# Tuning a nanobody against a Streptomyces DUF3263 protein

The target was a DUF3263 domain-containing protein from Streptomyces, possibly just one domain of it. Its binding site was a mostly helical surface, with hydrophobic side chains lying beside an acidic patch and a short loop.

Target sequence: MTLPDPEAGSPPPPAGEPAAVPCEPSVLQTIGIRYVLAVAARNLAPSARDRVIREDLGISPTAYFQLLNALLDSVDSLKVDPVTVYRLRRIRDSRREAREGDTP

Starting nanobody (VHH): QVQLQESGGGLVQAGGSLRLSCTTSGLTSNTLALSWFRQAPGEEREFVGAILWRSGRTDYADSVKGRFTISRDNAKNTFYLQMNSLKTEDTAVYYCAAEAIDRRTPTLVVGYWGQGTQVTVSS

Here is the predicted structure of the unmutated complex.
Amino acid sequence: MTLPDPEAGSPPPPAGEPAAVPCEPSVLQTIGIRYVLAVAARNLAPSARDRVIREDLGISPTAYFQLLNALLDSVDSLKVDPVTVYRLRRIRDSRREAREGDTP
Amino acid sequence: QVQLQESGGGLVQAGGSLRLSCTTSGLTSNTLALSWFRQAPGEEREFVGAILWRSGRTDYADSVKGRFTISRDNAKNTFYLQMNSLKTEDTAVYYCAAEAIDRRTPTLVVGYWGQGTQVTVSS
């Protein structure tokens, strides 16, 4: 192993948490969702987009689009950036309907 | 194990400056961003700003943009929140946090939090 791996099964419990009620996961996850959506919102050319995905997010473009597609269907992403989510959903739905409408 | 520890909090007069530090250990290549959040009494924890782990790009909440700056020193495994032109509404417990992406699924990983450091801005 070149770097310490996060545990695949479960994260360790947070040490020294100050209050009995930690910040709900939606607050921190909200920022991650924002970064994932922001790449799609920029409408970059494919080569520039893939570079930003690798450099800013540290994942493959294939993994990114799997993550993005799952987020577009989530309630949490609507809370974070409803304009971008609705726009991206419309693009996805329009492509699907255009292909289905073109077939007999 | 990822660990985060804030320091540098205290009492400061309005218009003053303060620098918070977050010392990190156990961060991996899956790390997405290092972030600052704050929570005033009776309020929800709110985003202050973040630095992307790989690129070093920063982003800030509108309420602090132009006054707060995030930087990092990878040699010391530390990132900072420089707070200038402080206002009484900046009074809060400040938390650093780390966010990651699990490449296997892929999913956003619930992040890791520090213990918090109190910042009090007096008029």

Numbering runs sequentially along each chain and follows no antibody scheme. All structures and outcomes here were computed, with no experiment behind them.

At the start, the binder's framework covered target Val27, Leu28 and Ile31, while CDR2 met target Tyr35, Glu55 and Asp56. CDR3 reached from target Leu28 across to Ile59 and Leu67. Each mutant was built on and compared with the reference, meaning the best design so far. Edits always refer to the binder.

## 1. L32M and R54K

Introducing L32M and R54K into the binder greatly decreased its predicted affinity. In CDR1, Met32 rested on target Leu57 as leucine had. In CDR2, Lys54 kept arginine's contact with target Glu55 but lost Gly58. The binder also shifted, taking its Leu108 off target Ile33. Both edits were chemically conservative, and neither could be blamed alone.

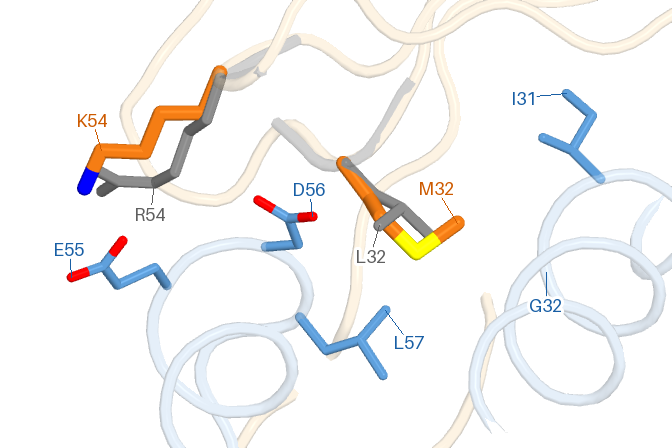
R54K and L32M near target Glu55, Asp56 and Leu57, with the old binder laid onto the new pose, old side chains in gray, new ones in orange and target residues in blue. Only one of the repeated predictions is pictured each time, with dashes for its possible hydrogen bonds; the text goes by what most predictions agree on, which may be fewer bonds.

## 2. A50V and I101V

According to the model, A50V and I101V likely diminished binding by a wide margin. Binder Ala50 had sat against target Tyr35, and Ile101 in CDR3 had bridged target Ile59 and Leu67. The mutant could not be placed reliably. Valine may have crowded the first site or underfilled the second.

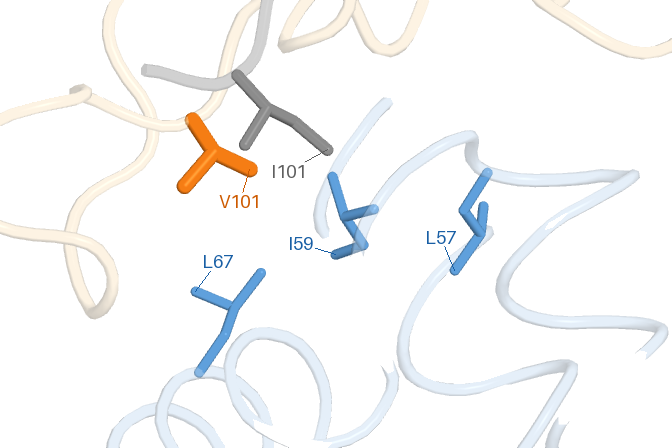
I101V with target Leu57, Ile59 and Leu67.

## 3. S55N, R103N, P106M and V110A

After S55N, R103N, P106M and V110A, the binder showed a loss in predicted affinity relative to the reference. The pose moved, although its Asn55 preserved the hydrogen bond to target Asp56. The shorter Asn103 lost arginine's hydrogen bond to the target Gly58 backbone, and Met106 held target Ala63 but gave up proline's contacts with Gln66 and Leu67. Binder position 110 had no lasting contact either way, so those two CDR3 losses seemed the likelier cause.

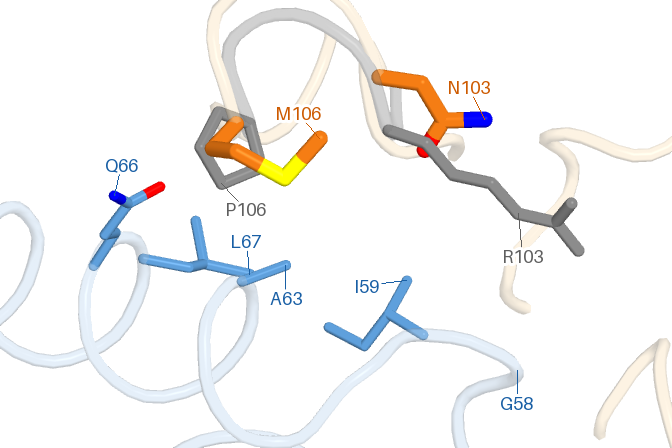
P106M and R103N with target Gly58, Ile59, Ala63, Gln66 and Leu67.

## 4. S55D and L108A

When S55D and L108A were introduced into the reference, modelled binding was severely weakened. No dependable pose emerged. Binder Ser55 had hydrogen-bonded to target Asp56, where an aspartate would probably be repelled. Binder Leu108 had nestled among target Gln29, Gly32, Ile33, Leu67 and Leu71, a space that alanine could hardly fill.

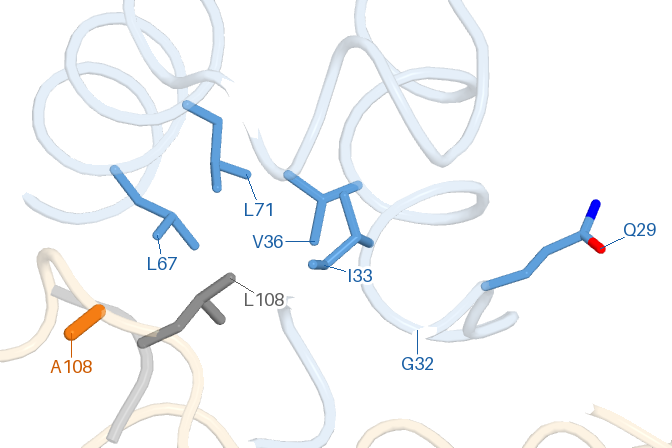
L108A among target Gln29, Gly32, Ile33, Leu67 and Leu71.

## 5. S55V and I101F

Introducing S55V and I101F sharply lowered the computed affinity, and the binding geometry became uncertain. Valine lacked the hydroxyl that binder Ser55 had offered target Asp56. Phenylalanine may also have been the wrong shape for the spot that binder Ile101 occupied against target Ile59 and Leu67.

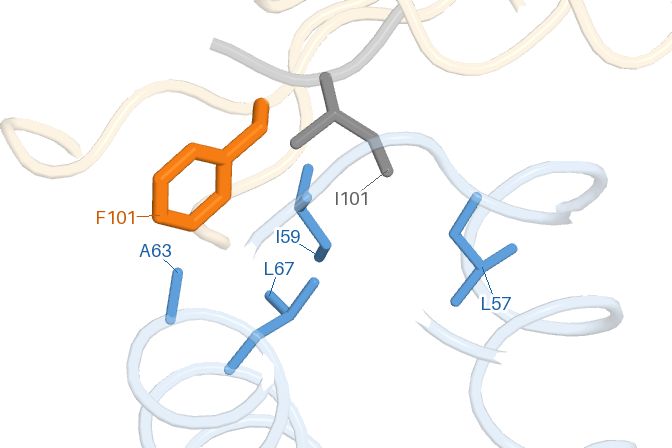
I101F with target Leu57, Ile59, Ala63 and Leu67.

## 6. R54N and A98V

Going by the model, R54N and A98V likely had little effect on binding, so the reference stayed. Binder Asn54 only brushed the target from Arg54 to Gly58, where arginine had leaned on Glu55 and Gly58. Binder position 98 grazed target Leu28 before and after. The shifted pose pressed binder Ser55 against target Asp56, perhaps offsetting the lost packing.

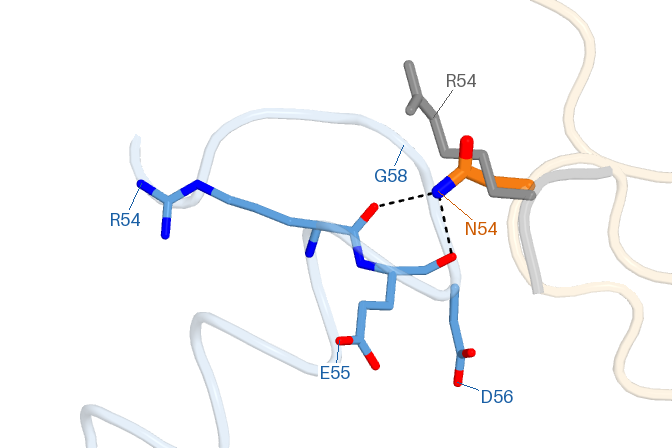
R54N beside the target's Arg54, Glu55, Asp56 and Gly58.

## 7. A97Q and L108A

After A97Q and L108A, the binder showed a large loss in expected affinity. Its Ala97 had lain against target Leu28, whereas the larger, polar Gln97 merely skimmed Val27. Binder Ala108 retained only a faint touch on target Leu67. As the pose moved, binder Phe37 and Glu99 also left target Leu28. New contacts with target Ile31 and Leu67 apparently could not replace the lost hydrophobic packing.

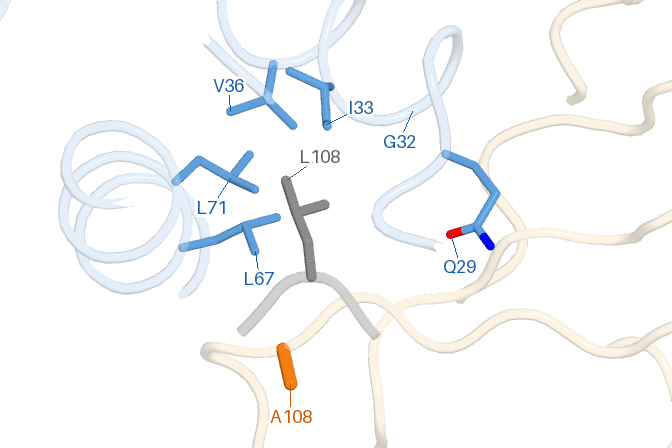
L108A with target Gln29, Gly32, Ile33, Val36, Leu67 and Leu71.

## 8. R54K and R104Y

When R54K and R104Y went into the reference, predicted binding was weakened. Local contacts did not explain it: binder Lys54 still met target Glu55 and Gly58, and position 104 had no stable partner as either residue. The whole binder moved, however, gaining packing on target Tyr35, Asp56 and Ala70. Meanwhile its Leu32 left target Leu57, and its Pro106 left target Ala63 and Gln66.

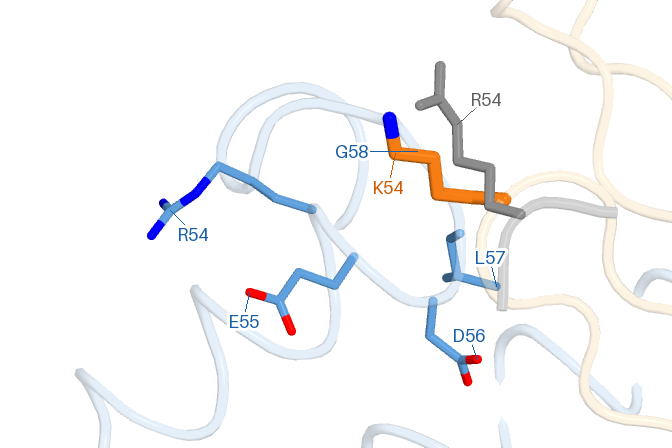
R54K with target Glu55, Asp56, Leu57 and Gly58.

## 9. A33L and R54N

Introducing A33L and R54N increased the predicted affinity, and this mutant became the reference. In CDR1, Ala33 had scarcely reached target Tyr35, while leucine settled against both Ile31 and Tyr35. Binder Asn54 kept the packing on target Glu55 and Gly58 and added hydrogen bonds to the backbone of target Arg54 and Glu55. Since R54N had been neutral alongside A98V, the added hydrophobic bulk plausibly helped, although A33L was never tested alone.

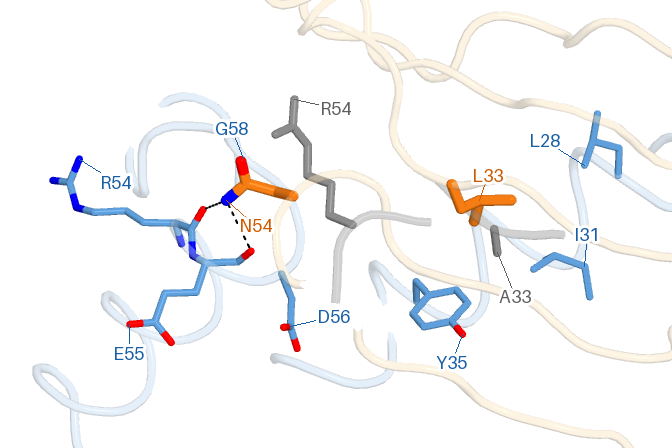
R54N and A33L with target Ile31, Tyr35, Arg54, Glu55 and Gly58.

## 10. L33F, L52V, I101N and L108I

The model suggested that L33F, L52V, I101N and L108I greatly diminished binding, leaving no trustworthy pose. Every edit altered a packing residue. Binder Leu33 and Leu52 had shared target Tyr35, Ile101 had met target Ile59, and Leu108 had covered target Gly32, Ile33 and Leu71. Reshaping the leucines while making the isoleucine polar probably spoiled the fit.

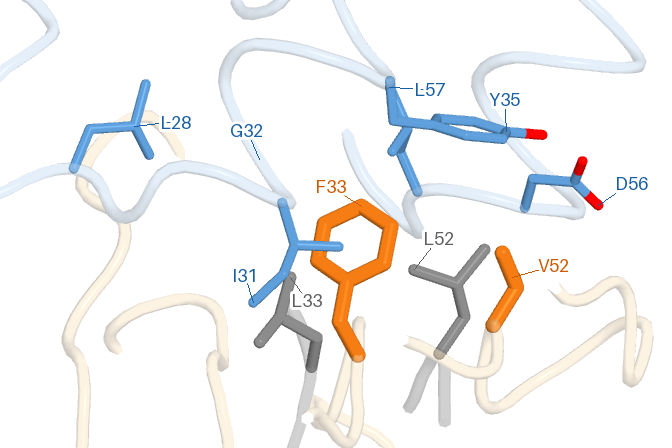
L33F and L52V with target Ile31, Tyr35 and Asp56.

## 11. T107R and V110P

After T107R and V110P, the binder showed a gain in computed affinity, and both edits were carried forward. The contacts offered no clear reason. Binder Arg107 touched target Leu67 as lightly as threonine had, and Pro110 made no persistent contact where valine had grazed target Ser26. Proline may have stiffened CDR3 in a useful shape, but that remained a guess.

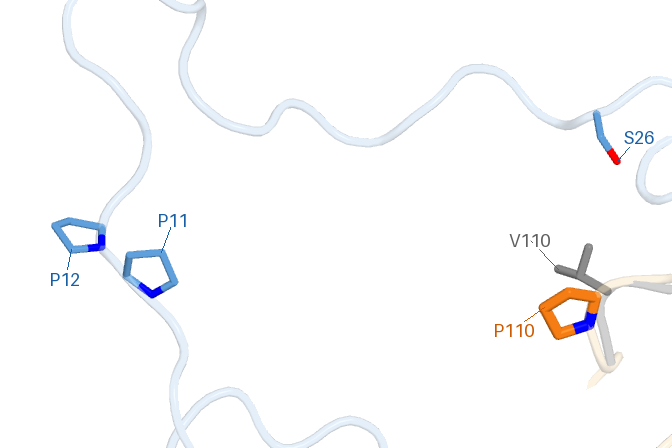
V110P with target Pro11, Pro12 and Ser26.

## 12. L52K, N54K, I101W and R107F

When L52K, N54K, I101W and R107F were introduced, predicted binding was much weaker, and the model found no convincing arrangement. Lysines might seem suited to target Glu55 and Asp56, but they replaced binder Leu52, which had packed against target Tyr35 and Asp56, and binder Asn54, which had bonded to the target backbone. Trp101 may have been too bulky beside target Ile59 and Leu67. Binder position 107 had little contact to lose.

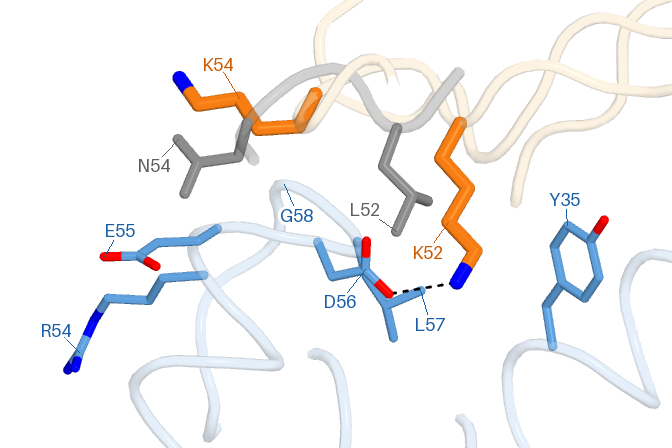
N54K and L52K with target Tyr35, Arg54, Glu55 and Asp56.

## 13. W53R, N54A, E99L and R103Y

Introducing W53R, N54A, E99L and R103Y raised the modelled affinity, giving a new reference with a shifted pose. Binder Leu99 gave up glutamate's hydrogen bond to the target Gly32 backbone but packed against Gln29 as well as Leu28. Binder Tyr103 likewise traded a bond to target Gly58 for packing that extended from Ile59 to Ala63.

In CDR2, Arg53 brushed the target where tryptophan had made no regular contact, and Ala54 lost asparagine's hydrogen bonds. Binder Ser55 moved its backbone partner from target Glu55 to Asp56, while binder Leu33 let go of target Ile31. Replacing charges beside hydrophobic target residues plausibly helped, though no edit was isolated.

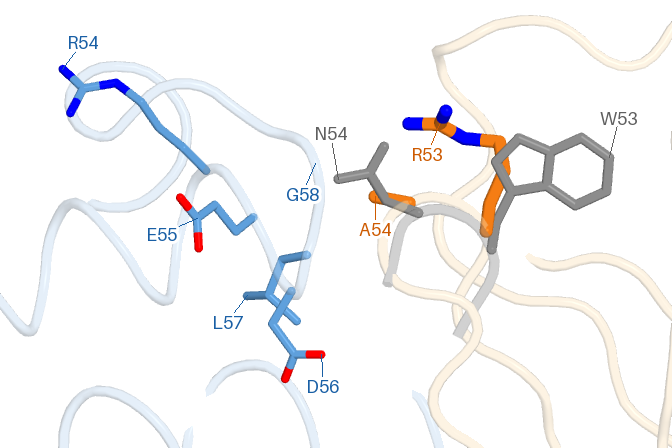
N54A and W53R with target Glu55, Asp56, Leu57 and Gly58.

## 14. P106M and V109D

From what the model said, P106M and V109D likely left binding about the same, and neither was kept. Binder Met106 lay on target Ala63 and Gln66, where proline had covered Gln66 and Leu67. Binder Asp109 turned a slight touch on target Gln29 into a hydrogen bond through its own backbone, but Tyr103 came off target Ile59. The gains and losses seemed to cancel.

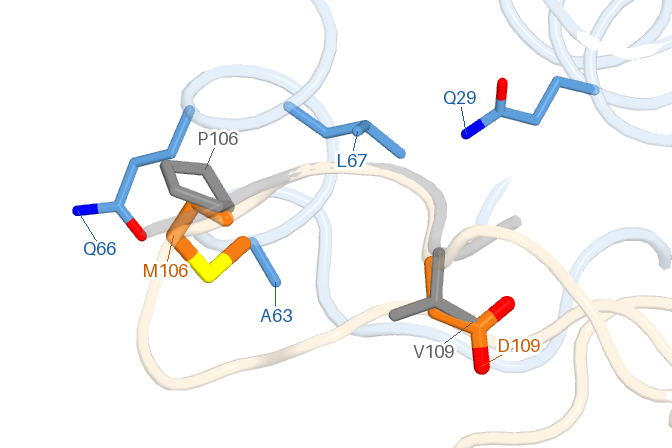
P106M and V109D with target Gln29, Ala63, Gln66 and Leu67.

## 15. A54V, R57Y, L99S and Y112W

After A54V, R57Y, L99S and Y112W, the binder showed a steep drop in predicted affinity and could not be positioned with confidence. Tyrosine could not reproduce the salt bridge from binder Arg57 to target Asp56, and serine was probably too small to replace Leu99 against target Leu28 and Gln29. Binder Ala54 and Tyr112 had made only glancing contacts.

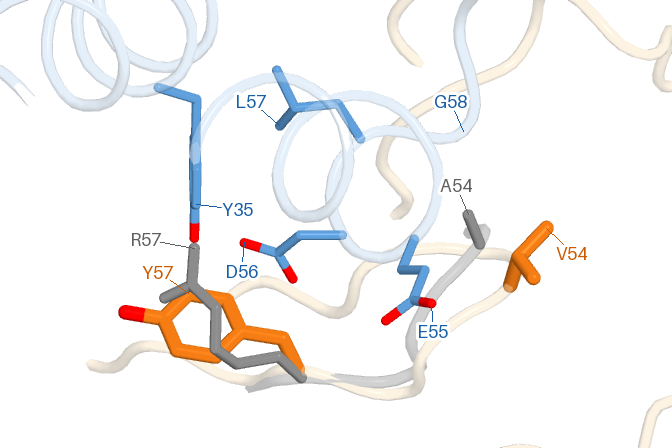
A54V and R57Y near target Tyr35, Glu55 and Asp56, with the mutant laid onto the earlier design's pose.

## 16. A54R and Y103R

When A54R and Y103R restored two original arginines to the reference, computed binding was weakened. Binder Arg54 regained packing on target Glu55, while Arg103 kept target Ile59 but lost Ala63. The pose shifted, breaking hydrogen bonds from binder Ser55 to the target Asp56 backbone and from the binder Leu108 backbone to target Gln29. Binder Pro106 and Val109 picked up target Ala63 and Gln29, apparently without making up the difference.

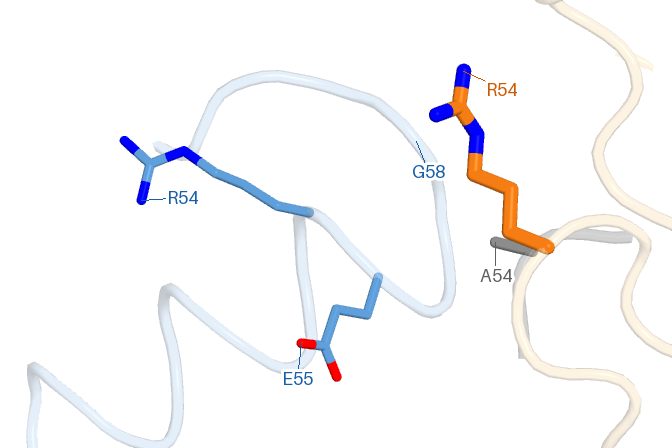
A54R near target Arg54, Glu55 and Gly58, with the old binder laid onto the new pose.

## 17. A54D, R57Y, R107S and P110L

Introducing A54D, R57Y, R107S and P110L greatly reduced the expected affinity, and no reliable complex was obtained. Binder Asp54 added negative charge near target Glu55 and Asp56 just as R57Y removed the salt bridge, so repulsion was a reasonable suspect. Binder Arg107 and Pro110 had hardly touched the target, though they may have shaped CDR3.

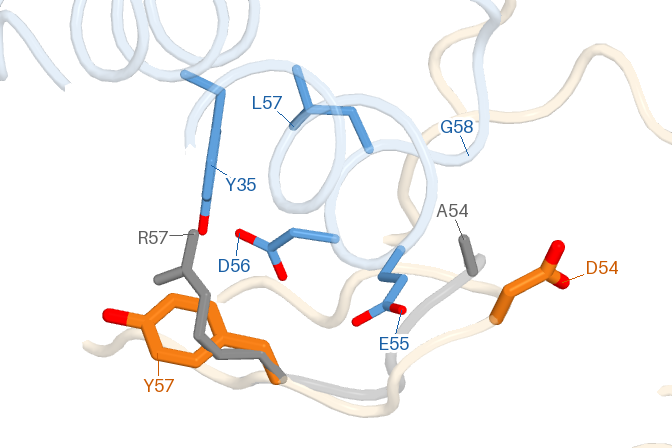
A54D and R57Y near target Tyr35, Glu55 and Asp56, with the mutant laid onto the earlier design's pose.

## What this target wanted from a binder

The best design was mutant 13, which differed from the start by A33L, W53R, R54A, E99L, R103Y, T107R and V110P. It was predicted to bind far better than the starting nanobody, with a confidently modelled interface.

Final sequence: QVQLQESGGGLVQAGGSLRLSCTTSGLTSNTLLLSWFRQAPGEEREFVGAILRASGRTDYADSVKGRFTISRDNAKNTFYLQMNSLKTEDTAVYYCAALAIDYRTPRLVPGYWGQGTQVTVSS

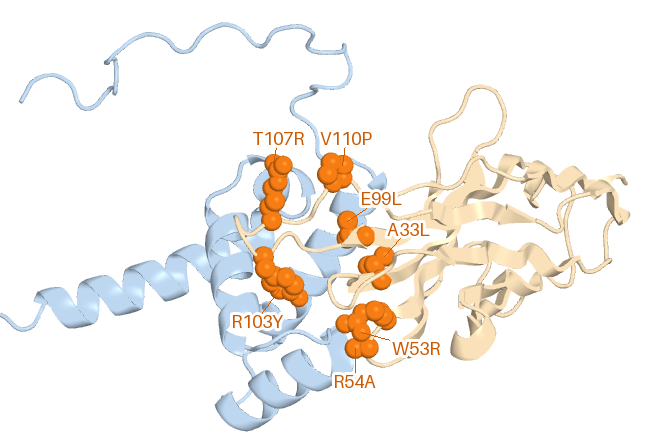
The final complex, with the target in pale blue, the binder in pale orange and side chains that differ from the start as orange spheres.

The predictions favored closely fitted hydrophobic cover for the target's helices. Binder Phe37, Phe47, Ala97, Leu99 and Trp113 covered the patch formed by target Val27, Leu28 and Ile31, while binder Leu33 and Leu52 met target Tyr35. In CDR3, Ile101, Tyr103 and Pro106 spanned target Ile59, Ala63, Gln66 and Leu67, and Leu108 sat over target Gly32 and Ile33.

The favored polar contacts were a serine at binder position 55 and an arginine at 57, both engaging target Asp56, plus a hydrogen bond from binder Asp59 to target Tyr35. The improved designs carried asparagine or alanine at binder position 54, and Arg107 with Pro110 was favored despite little contact.

The predictions argued against replacing binder Ile101, Leu108, Leu52 or Arg57, putting lysine at position 54, or placing aspartate opposite the acidic patch. Each of those changes came with other edits, so these warnings rested on recurring patterns and not on isolated tests.